# Substitutions in an antibody Fv against the mitomycin resistance protein

The target is a bacterial mitomycin resistance protein, or possibly one domain of it. The site is largely helical, with acidic and basic residues surrounding aliphatic and aromatic surfaces.

Target sequence: MNSSRVPGEDSDLTELVNVGRSVARYFERIGITRIAQLVDQEPVDLYEQMSAAFGERLDPCLLDTVMSAVDQAEGRPARPWWHYTPQRKRLPAWRNR

Starting Fv: VH: QVQLQQSGPRLVRPSQTLSLTCAISGDSIGIPDRVWSWIRQSPSRGLEWLGRTHWDGDWDNKYAVSVESRITVNPDTSRNQFTLQLNSVTPEDTALYYCARLLGDYIFNIAFDYWGQGTLVTVSS VL: QSALTQPASVSGSPGQSITISCTGTSSDVGRYGFVHWYQQHPDKAPKVLLYEDDRRPSGVSSRFSGSKSGNTASLTISGLQAEDQADYHCQSDATASTVVFGGGTKLTVL

Backbone model:
């Protein structure tokens, strides 16, 4: 038996700062299981895919987490997820969120 | 060690506002990784999440649909506490009320790791 | 609102193993969600036993374990002891900051 995978466990994504098991499952729901798949992704597009897959509008701080994950995948420094909150709030559709 | 200490009246008349306070020691309400919730428990409905507040550059609140028209959760950073206000109560709001901290390095509702001692609130005339 | 289904009661004798189930959907209990478990003794606040399906906080006995199959999570208590007599609640974190509890299970130790 291959013991390299447990449901909900994805050690590649969970190596990213701010990405725990729950966030990794949100990525898995939209077909993302490896860090390389985050390169050149638009964080808002990923958030909208997650919201559609779960059938409701998700917590806006999830977008901050996705921004962090994409930055890290593209080789930029790891930051706490709340580092990205000002950037999210400058987006027109997100200003009051 | 984190402790949540509740206070507030135990008897409220119908149509009045239920108001409870949760004082925090050993932690800070203003930390972005922290989510502060109110939960109540009754024999007929079990545990029922009511709402939460957290800091993300502004105070962000979410409430359960069942009470959203009547509930307010107010953070107070100067006193390191948060309050529950539930307006227009009826006897069906009689319950044991808890405040709780949502555990995690993330805002994604991992688990409630610290709970207040509980306050039994009776709504009757 | 209770979206998660638990048996109302279970019982066992000291030394036995028992299992408490929590059933939901793929989004809350199943593949894309996590279940957390709480123990509540009479007149006390709930205390987290397990989080993220099967992880134990520091100080929780290894007699408590979690598992999941399809859209049903299970809490197993091995080596049942008298002090395990309590209410047990499951909770999901699967959607939009939505928190949903199961109806609770009363465990009686005979």
């Amino acid at each position: 038996m291959n013991s390299s995978r447990v449901p909900g466990e994805d050690s590649d994504l969970t190596e990213l700062v701010n990405v725990g098991r729950s966030v990794a499952r949100y990525f898995e729901r939209i077909g993302i299981t490896r860090i390389a798949q985050l390169v050149d992704q638009e964080p808002v597009d990923l958030y909208e895919q997650m919201s559609a897959a779960f059938g409701e509008r998700l917590d806006p701080c999830l977008l901050d987490t996705v921004m962090s994950a994409v930055d890290q995948a593209e080789g930029r420094p790891a930051r706490p997820w709340w580092h990205y909150t000002p950037q999210r709030k400058r987006l027109p559709a997100w200003r009051n969120r | 060690q984190v402790q949540l200490q509740q206070s507030g009246p135990r008897l409220v008349r119908p149509s009045q506002t239920l108001s409870l306070t949760c004082a925090i020691s050993g932690d800070s309400i203003g930390i972005p990784d922290r989510v502060w919730s109110w939960i109540r428990q009754s024999p007929s409905r079990g545990l029922e999440w009511l709402g939460r507040t957290h800091w993300d550059g502004d105070w962000d609140n979410k409430y359960a649909v069942s009470v959203e028209s009547r509930i307010t959760v107010n953070p107070d950073t100067s006193r390191n506490q948060f309050t529950l206000q539930l307006n227009s109560v009826t006897p069906e709001d009689t319950a044991l009320y808890y405040c709780a901290r949502l555990l995690g390095d993330y805002i994604f509702n991992i688990a409630f790791d610290y709970w207040g001692q509980g306050t039994l609130v009776t709504v009757s005339s | 609102q209770s979206a998660l289904t638990q048996p109302a009661s279970v019982s066992g004798s000291p030394g036995q193993s028992i299992t408490i189930s929590c059933t939901g959907t793929s989004s809350d209990v199943g593949r894309y969600g996590f279940v957390h478990w709480y123990q509540q003794h009479p007149d006390k606040a709930p205390k987290v036993l397990l989080y993220e399906d099967d992880r134990r906080p520091s100080g929780v006995s290894s007699r408590f374990s979690g598992s999941k199959s399809g859209n049903t999570a299970s809490l197993t208590i091995s080596g049942l002891q008298a002090e395990d007599q309590a209410d047990y609640h499951c909770q999901s974190d699967a959607t939009a900051s939505t928190v949903v509890f199961g109806g609770g299970t009363k465990l009686t130790v005979l």

Numbering runs sequentially along each chain, without an antibody numbering scheme. All structures are predicted, and the binding outcomes are computed from them, not measured. Each mutant is compared with the parent sequence, the best design so far, which is replaced only when a mutant improves on it.

## Mutant 1

Heavy-chain Tyr106→Glu replaces a CDR-H3 ring that rests against target Asn18, Val19 and Gly20. The mutant is predicted to bind far worse. No reliable pose emerges, so contacts cannot explain the result, and it does not establish that the ring is required.

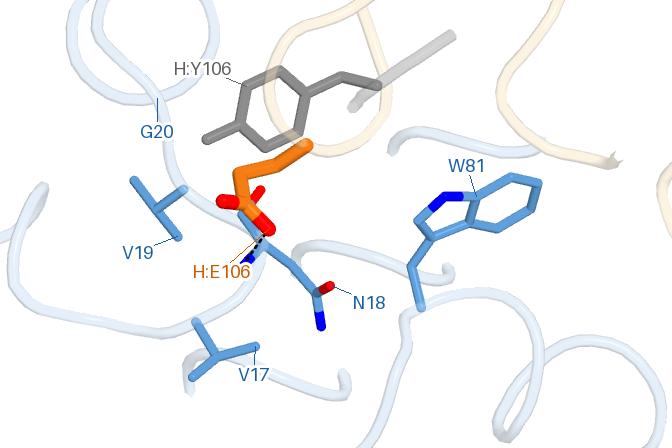
Heavy-chain Tyr106→Glu, with the old side chain gray, the new one orange, and target residues including Asn18, Val19 and Gly20 blue. These views use one predicted model apiece and draw its polar contacts as dashes; some don't hold up in repeat predictions, and the text doesn't count them.

## Mutant 2

Heavy-chain Asp33→Leu and His54→Leu accompany light-chain Tyr32→Ala and Asp54→Gln. On the target, the heavy-chain aspartate touches Trp82, the histidine grazes Cys61 and Trp81, the tyrosine covers Glu28, Arg29 and Phe54, and the light-chain aspartate pairs with Arg21.

The set is predicted to weaken binding greatly, leaving the pose uncertain. Losing aromatic packing and a salt bridge together may be responsible.

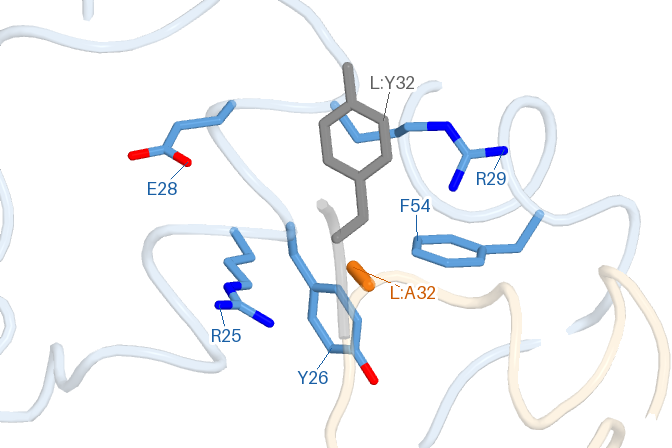
Light-chain Tyr32→Ala near target Glu28, Arg29 and Phe54.

## Mutant 3

Heavy-chain Tyr106→His puts a smaller, polar ring in place of the one against target Asn18, Val19 and Gly20. Predicted binding is about the same. The histidine hydrogen-bonds to target Thr65 and lies against Trp81, which may compensate for the former contacts.

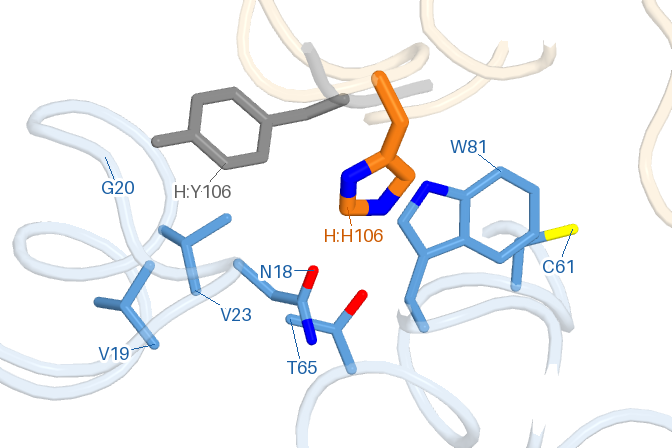
Heavy-chain Tyr106→His with target Asn18, Gly20, Thr65 and Trp81.

## Mutant 4

Heavy-chain Tyr106→His, beside target Asn18 to Gly20, is paired with light-chain Tyr32→Asp, which removes the ring over target Glu28, Arg29 and Phe54. The mutant is predicted to bind about as well as the parent sequence.

The aspartate forms a salt bridge with target Arg29 and still meets Phe54, while the histidine makes only marginal contact. The new charge pair may offset two lost links, from light-chain Ser27 and Arg31 to target Arg29 and Glu28, respectively.

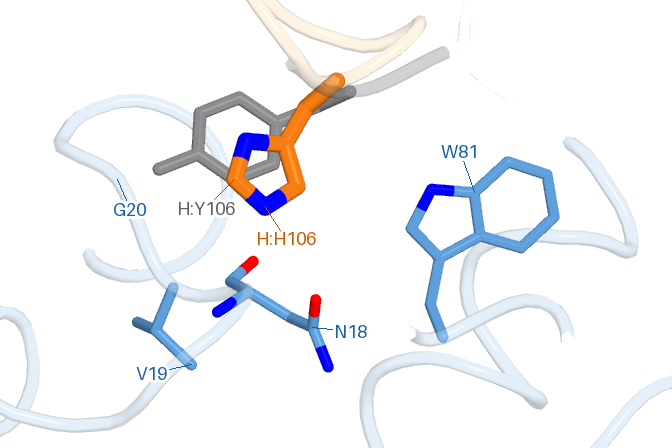
Heavy-chain Tyr106→His beside target Asn18, Val19, Gly20 and Trp81.

## Mutant 5

Light-chain Gly30→Ser and Phe34→Val alter a glycine that grazes target Arg25 and a ring spanning target Arg21, Ser22 and Arg25. Predicted binding hardly changes. The valine reaches only target Ser22 and the serine makes no lasting contact, suggesting that this large ring is dispensable.

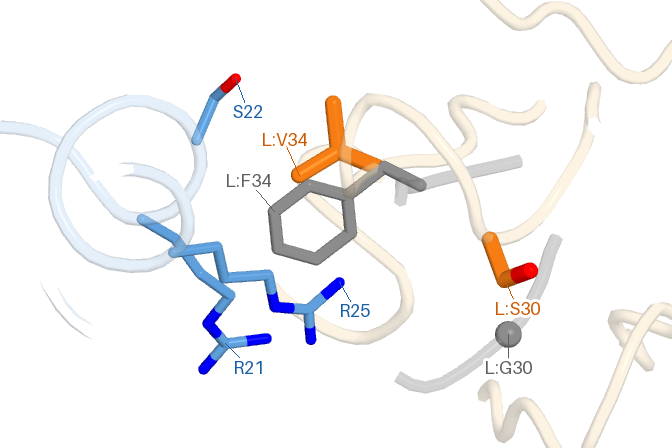
Light-chain Phe34→Val and Gly30→Ser with target Arg21, Ser22 and Arg25.

## Mutant 6

Heavy-chain Pro32→Leu, Asp58→Gln and Phe108→Tyr join light-chain Gly33→Tyr. On the target, the proline meets Trp81 and Trp82, the aspartate pairs with Lys89, the phenylalanine contacts Val23 and Leu62, and the glycine backbone hydrogen-bonds to Arg25.

This mutant is predicted to bind far worse and cannot be placed reliably. A lost charge pair or a hydroxyl in a hydrophobic patch could contribute, but neither is tested separately.

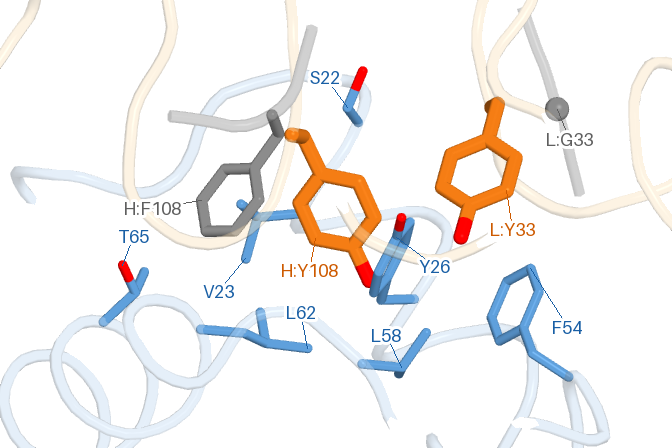
Heavy-chain Phe108→Tyr and light-chain Gly33→Tyr, overlaid on the parent pose, with target Val23, Tyr26 and Leu62.

## Mutant 7

Heavy-chain His54→Leu, Asp60→Asn and Tyr106→Asp come with light-chain Tyr32→Phe. In that order, the old residues lie near target Cys61 and Trp81, close to the like-charged Asp59, against Asn18 to Gly20, and over Glu28, Arg29 and Phe54.

The combination is predicted to weaken binding. Without a dependable pose, the cause remains unresolved.

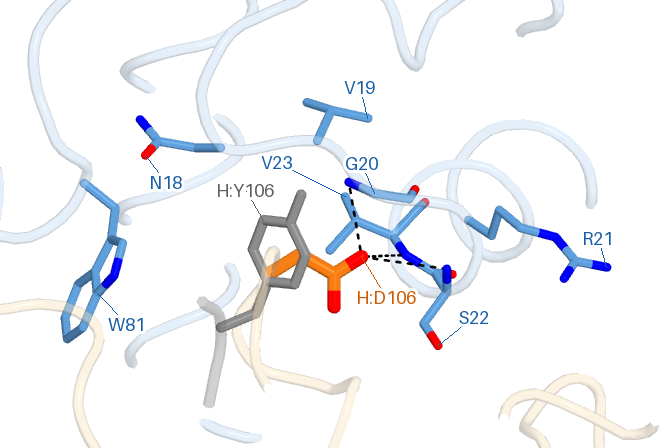
Heavy-chain Tyr106→Asp with target Asn18 to Val23 and Trp81.

## Mutant 8

Heavy-chain Asp33→Arg and light-chain Tyr32→Lys replace, respectively, a contact with target Trp82 and the ring over target Glu28, Arg29 and Phe54. The pair is predicted to weaken binding sharply, and the pose is uncertain. Repulsion between the lysine and target Arg29 is plausible, since aspartate is tolerated at that position, but the new arginine could equally contribute.

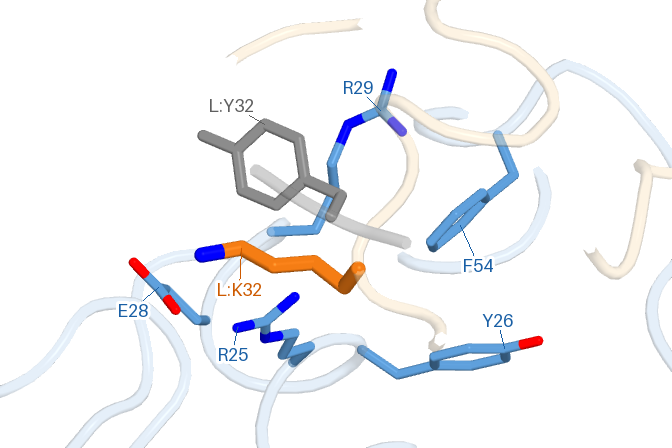
Light-chain Tyr32→Lys, overlaid on the parent pose, near target Arg25, Glu28, Arg29 and Phe54.

## Mutant 9

Heavy-chain Asp60→Asn neutralizes a CDR-H2 carboxylate close to target Asp59. The mutant is predicted to bind far better and becomes the parent sequence.

The asparagine only brushes target Pro60, Cys61 and Arg97. However, heavy-chain His54 now hydrogen-bonds to target Asp59 and packs against it and Cys61. Because the amide preserves size while removing charge, relief of repulsion probably lets the loop settle. Mutant 7 carries the same substitution, so its other changes apparently mask the benefit.

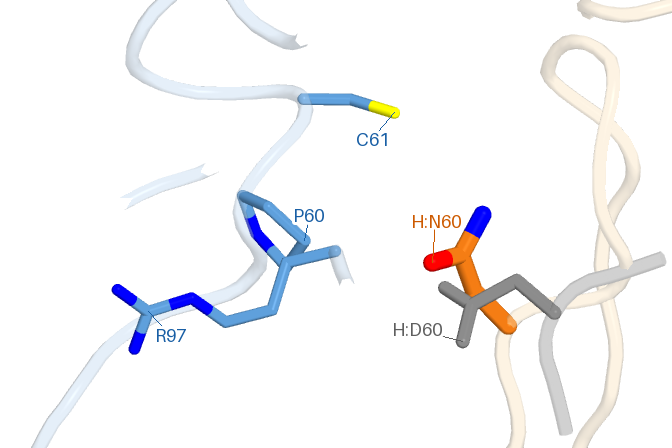
Heavy-chain Asp60→Asn with target Pro60, Cys61 and Arg97.

## Mutant 10

Heavy-chain Pro32→Glu changes the CDR-H1 residue resting on target Trp81 and Trp82. The mutant is predicted to bind far worse, with no trustworthy pose. Proline offers a rigid, nonpolar ring to the tryptophans, and a flexible, charged side chain is probably a poor replacement.

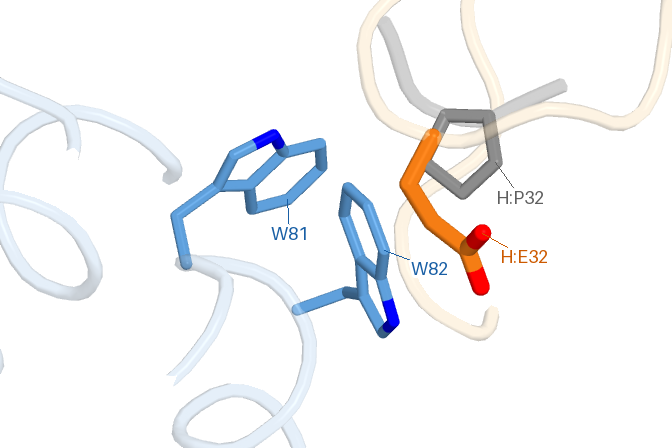
Heavy-chain Pro32→Glu beside target Trp81 and Trp82.

## Mutant 11

Heavy-chain Asp33→Ser, Tyr106→Asp and Asp113→Gly are combined with light-chain Tyr32→Phe. In the current parent, heavy-chain Asp33 hydrogen-bonds to target Trp81 and touches Trp82, heavy-chain Tyr106 bonds to the target Asn18 backbone, and heavy-chain Asp113 has no stable contact. The light-chain tyrosine lies against target Glu28 and Arg29.

The set is predicted to strengthen binding, and all four substitutions are carried forward. The phenylalanine preserves the tyrosine's packing, while the serine and new aspartate merely graze target Trp82 and Gly20. These contacts do not explain the gain, but heavy-chain position 106 evidently accepts an acid in this background, despite mutant 1.

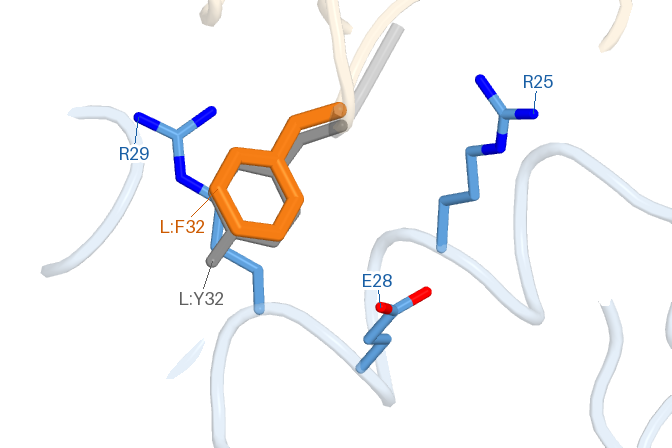
Light-chain Tyr32→Phe with target Arg25, Glu28 and Arg29.

## Mutant 12

Heavy-chain Ile107→Tyr and Phe108→Ser accompany light-chain Gly30→Asp and Ser97→Asn. The isoleucine touches target Trp81, and the phenylalanine sits among target Val23, Tyr26 and Leu62, its backbone bonded to Ser22. The light-chain residues skim target Arg25 and Glu56.

The mutant is predicted to bind far worse. On the target, the tyrosine reaches Asp59, Cys61 and Leu62, the aspartate pairs with Arg29, and the asparagine bonds to the Arg57 backbone. The new serine, however, scarcely meets the hydrophobic patch, a loss that may outweigh these additions.

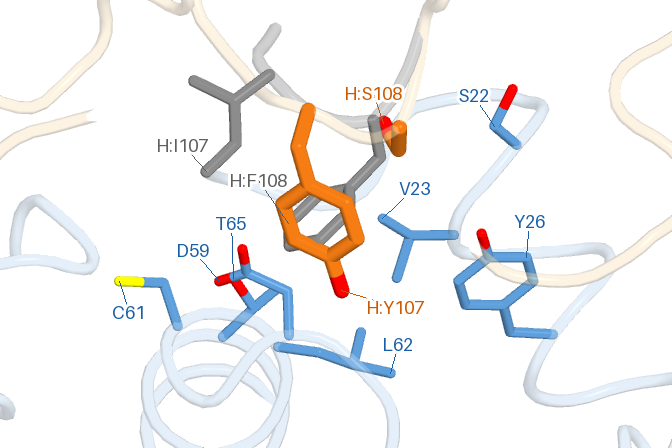
Heavy-chain Phe108→Ser and Ile107→Tyr with target Val23, Tyr26, Asp59, Cys61 and Leu62.

## Mutant 13

Heavy-chain His54→Arg, Gly57→Tyr and Asn60→Ile join light-chain Thr95→Met. The histidine and threonine hydrogen-bond to target Asp59 and Glu56, respectively. The glycine lightly touches target Lys89, and the asparagine Pro60 and Cys61.

Together they are predicted to weaken binding. The arginine pairs with target Asp59 but approaches the like-charged Arg88, while tyrosine, isoleucine and methionine meet target Thr85 and Pro86, Pro60, and Phe54, respectively. Repulsion and the lost bond to target Glu56 may cost more than this packing returns.

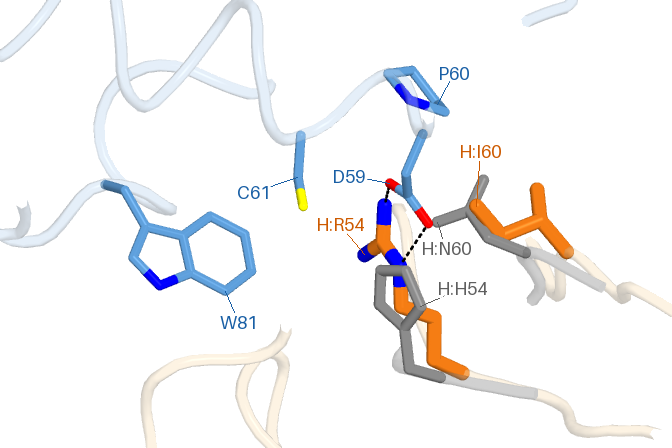
Heavy-chain His54→Arg and Asn60→Ile near target Asp59, Pro60, Cys61 and Trp81.

## Mutant 14

Heavy-chain Asn109→Ser changes a marginal contact with target Ser22, and light-chain Thr95→Asn changes a residue that touches target Phe54 and bonds to Glu56. Predicted binding is essentially unchanged. Both new residues only skim those partners, suggesting that the threonine's hydrogen bond is not essential and is unlikely to explain mutant 13 alone.

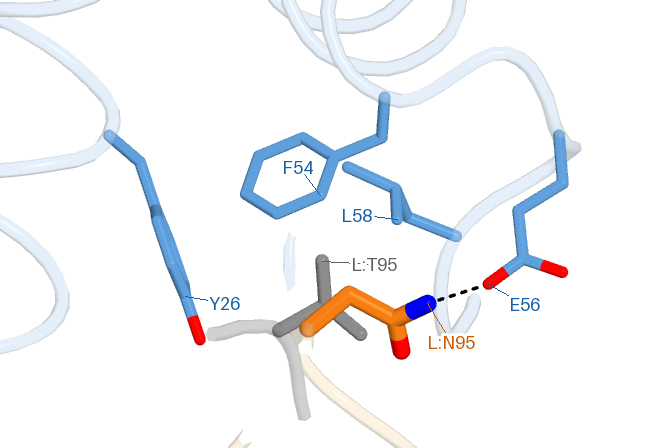
Light-chain Thr95→Asn with target Tyr26, Phe54, Glu56 and Leu58.

## Mutant 15

Heavy-chain His54→Phe comes with light-chain Gly30→Arg, Arg31→Tyr and Ser97→Thr. The histidine bonds to target Asp59, while the original arginine pairs with target Glu28 and bonds through its backbone to Arg25. The glycine and serine graze target Arg25 and Glu56.

The mutant is predicted to bind far worse. The phenylalanine lies against target Cys61 and Trp81, the threonine stays peripheral, and light-chain positions 30 and 31 make no sustained contact. The combined loss of polar links on both chains is a possible cause.

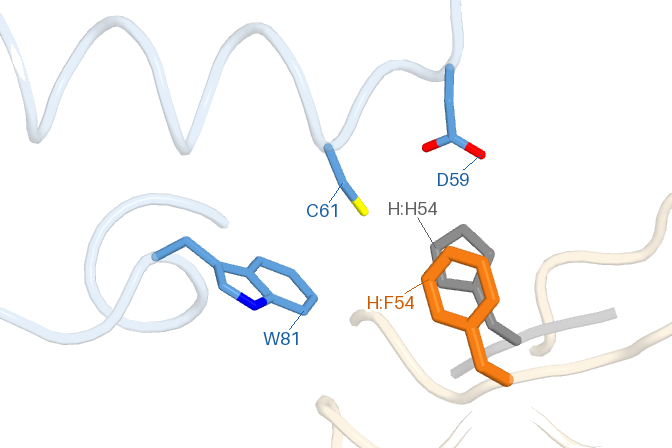
Heavy-chain His54→Phe beside target Asp59, Cys61 and Trp81.

## Mutant 16

Heavy-chain His54→Leu and Ile110→Asn accompany light-chain Phe34→Leu and Ala94→Leu. On the target, the histidine engages Asp59 and Cys61, the phenylalanine spans Arg21, Ser22 and Arg25, and the alanine brushes Phe54. The isoleucine has no stable partner.

The mutant is predicted to bind about equally well. Light-chain Leu34 retains the ring's contacts, and the other new residues make little or none. Heavy-chain Asn60 takes over hydrogen bonding to target Asp59, perhaps compensating for the histidine, although the same bond appears in mutant 15 without rescuing it.

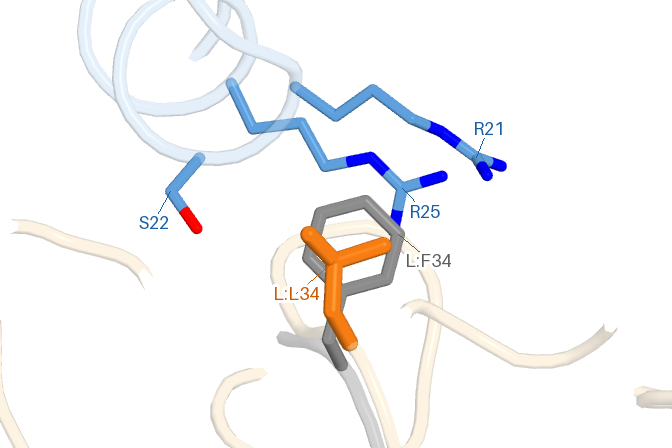
Light-chain Phe34→Leu with target Arg21, Ser22 and Arg25.

## Mutant 17

Heavy-chain Asp58→Phe replaces a salt-bridge partner of target Lys89. The substitution is predicted to weaken binding. The ring rests against the lysine, but heavy-chain Asp56 also loses its salt bridge and backbone hydrogen bond to that residue. The two acids probably hold the lysine jointly, which nonpolar packing cannot reproduce.

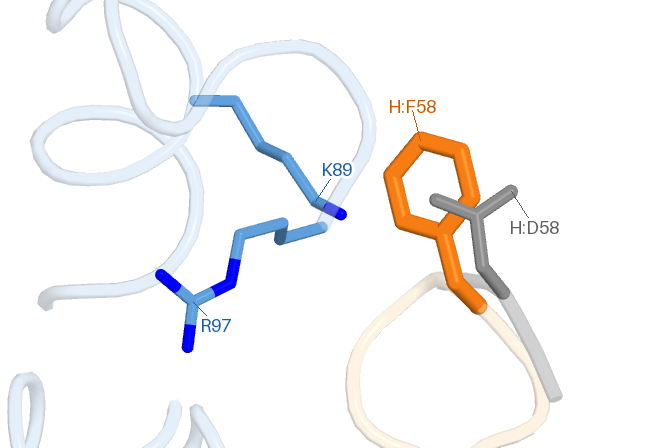
Heavy-chain Asp58→Phe with target Lys89 and Arg97.

## Mutant 18

Heavy-chain Ile110→Asn alters a residue without a stable target contact, and light-chain Gly30→Arg alters one that grazes target Arg25. The mutant is predicted to bind better, and both substitutions are kept.

Neither new residue steadily touches the target. Instead, light-chain Asp28 gains a salt bridge with target Arg29, and both it and light-chain Phe32 now meet target Phe54. An indirect adjustment of CDR-L1 is plausible, though neither substitution can be credited alone.

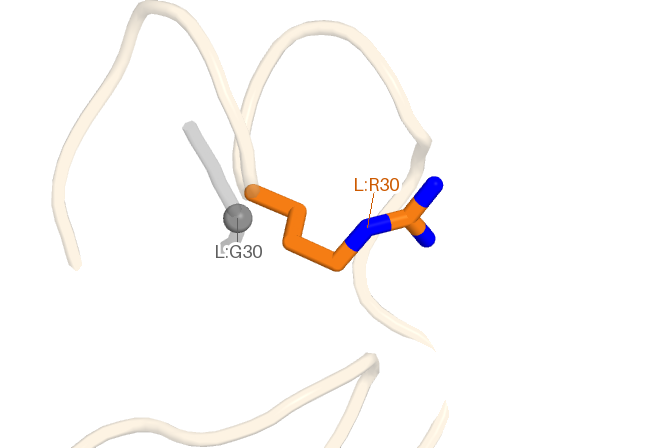
Light-chain Gly30→Arg, with no target residue close enough to be drawn.

## The resulting design and the target's preferences

Mutant 18 is the best design overall. It has a confidently modelled interface and is predicted to bind far better than the start. It carries heavy-chain Asp33→Ser, Asp60→Asn, Tyr106→Asp, Ile110→Asn and Asp113→Gly, with light-chain Gly30→Arg and Tyr32→Phe.

Final Fv: VH: QVQLQQSGPRLVRPSQTLSLTCAISGDSIGIPSRVWSWIRQSPSRGLEWLGRTHWDGDWNNKYAVSVESRITVNPDTSRNQFTLQLNSVTPEDTALYYCARLLGDDIFNNAFGYWGQGTLVTVSS VL: QSALTQPASVSGSPGQSITISCTGTSSDVRRFGFVHWYQQHPDKAPKVLLYEDDRRPSGVSSRFSGSKSGNTASLTISGLQAEDQADYHCQSDATASTVVFGGGTKLTVL

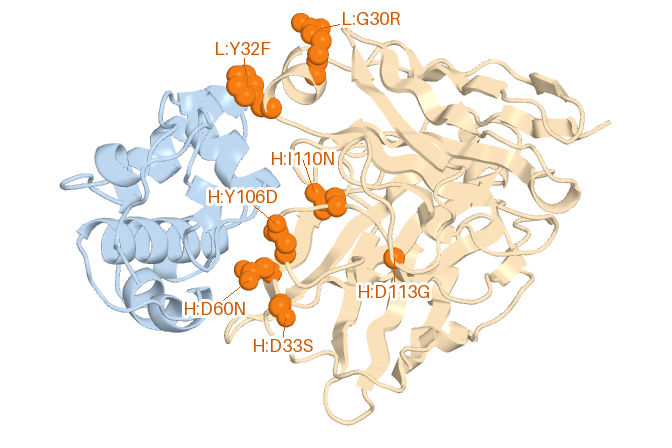
The final complex, with the target pale blue, the binder pale orange, and side chains that differ from the start as orange spheres.

In the heavy chain, the predictions most clearly favor matching local charge: acids at positions 56 and 58 facing target Arg88 and Lys89, and a neutral asparagine at 60. Heavy-chain Arg52 and His54 then engage target Asp59. They also favor proline at heavy-chain 32 against target Trp81 and Trp82 and, on evidence from combined substitutions only, phenylalanine at heavy-chain 108 against target Val23, Tyr26 and Leu62.

In the light chain, the favored design places Phe32 over target Glu28, Arg29 and Phe54, the Gly33 backbone against target Arg25, and Asp28 and Glu52 opposite target Arg29 and Arg21. Light-chain position 34 accepts smaller hydrophobic residues, whereas tolerance at heavy-chain 106 depends on the residue and its background.

The predictions argue against aspartate at heavy-chain 60, glutamate at heavy-chain 32 or 106, and phenylalanine in place of the acid at heavy-chain 58. More tentatively, they disfavor new positive charges at light-chain 32 or heavy-chain 54, both near target arginines.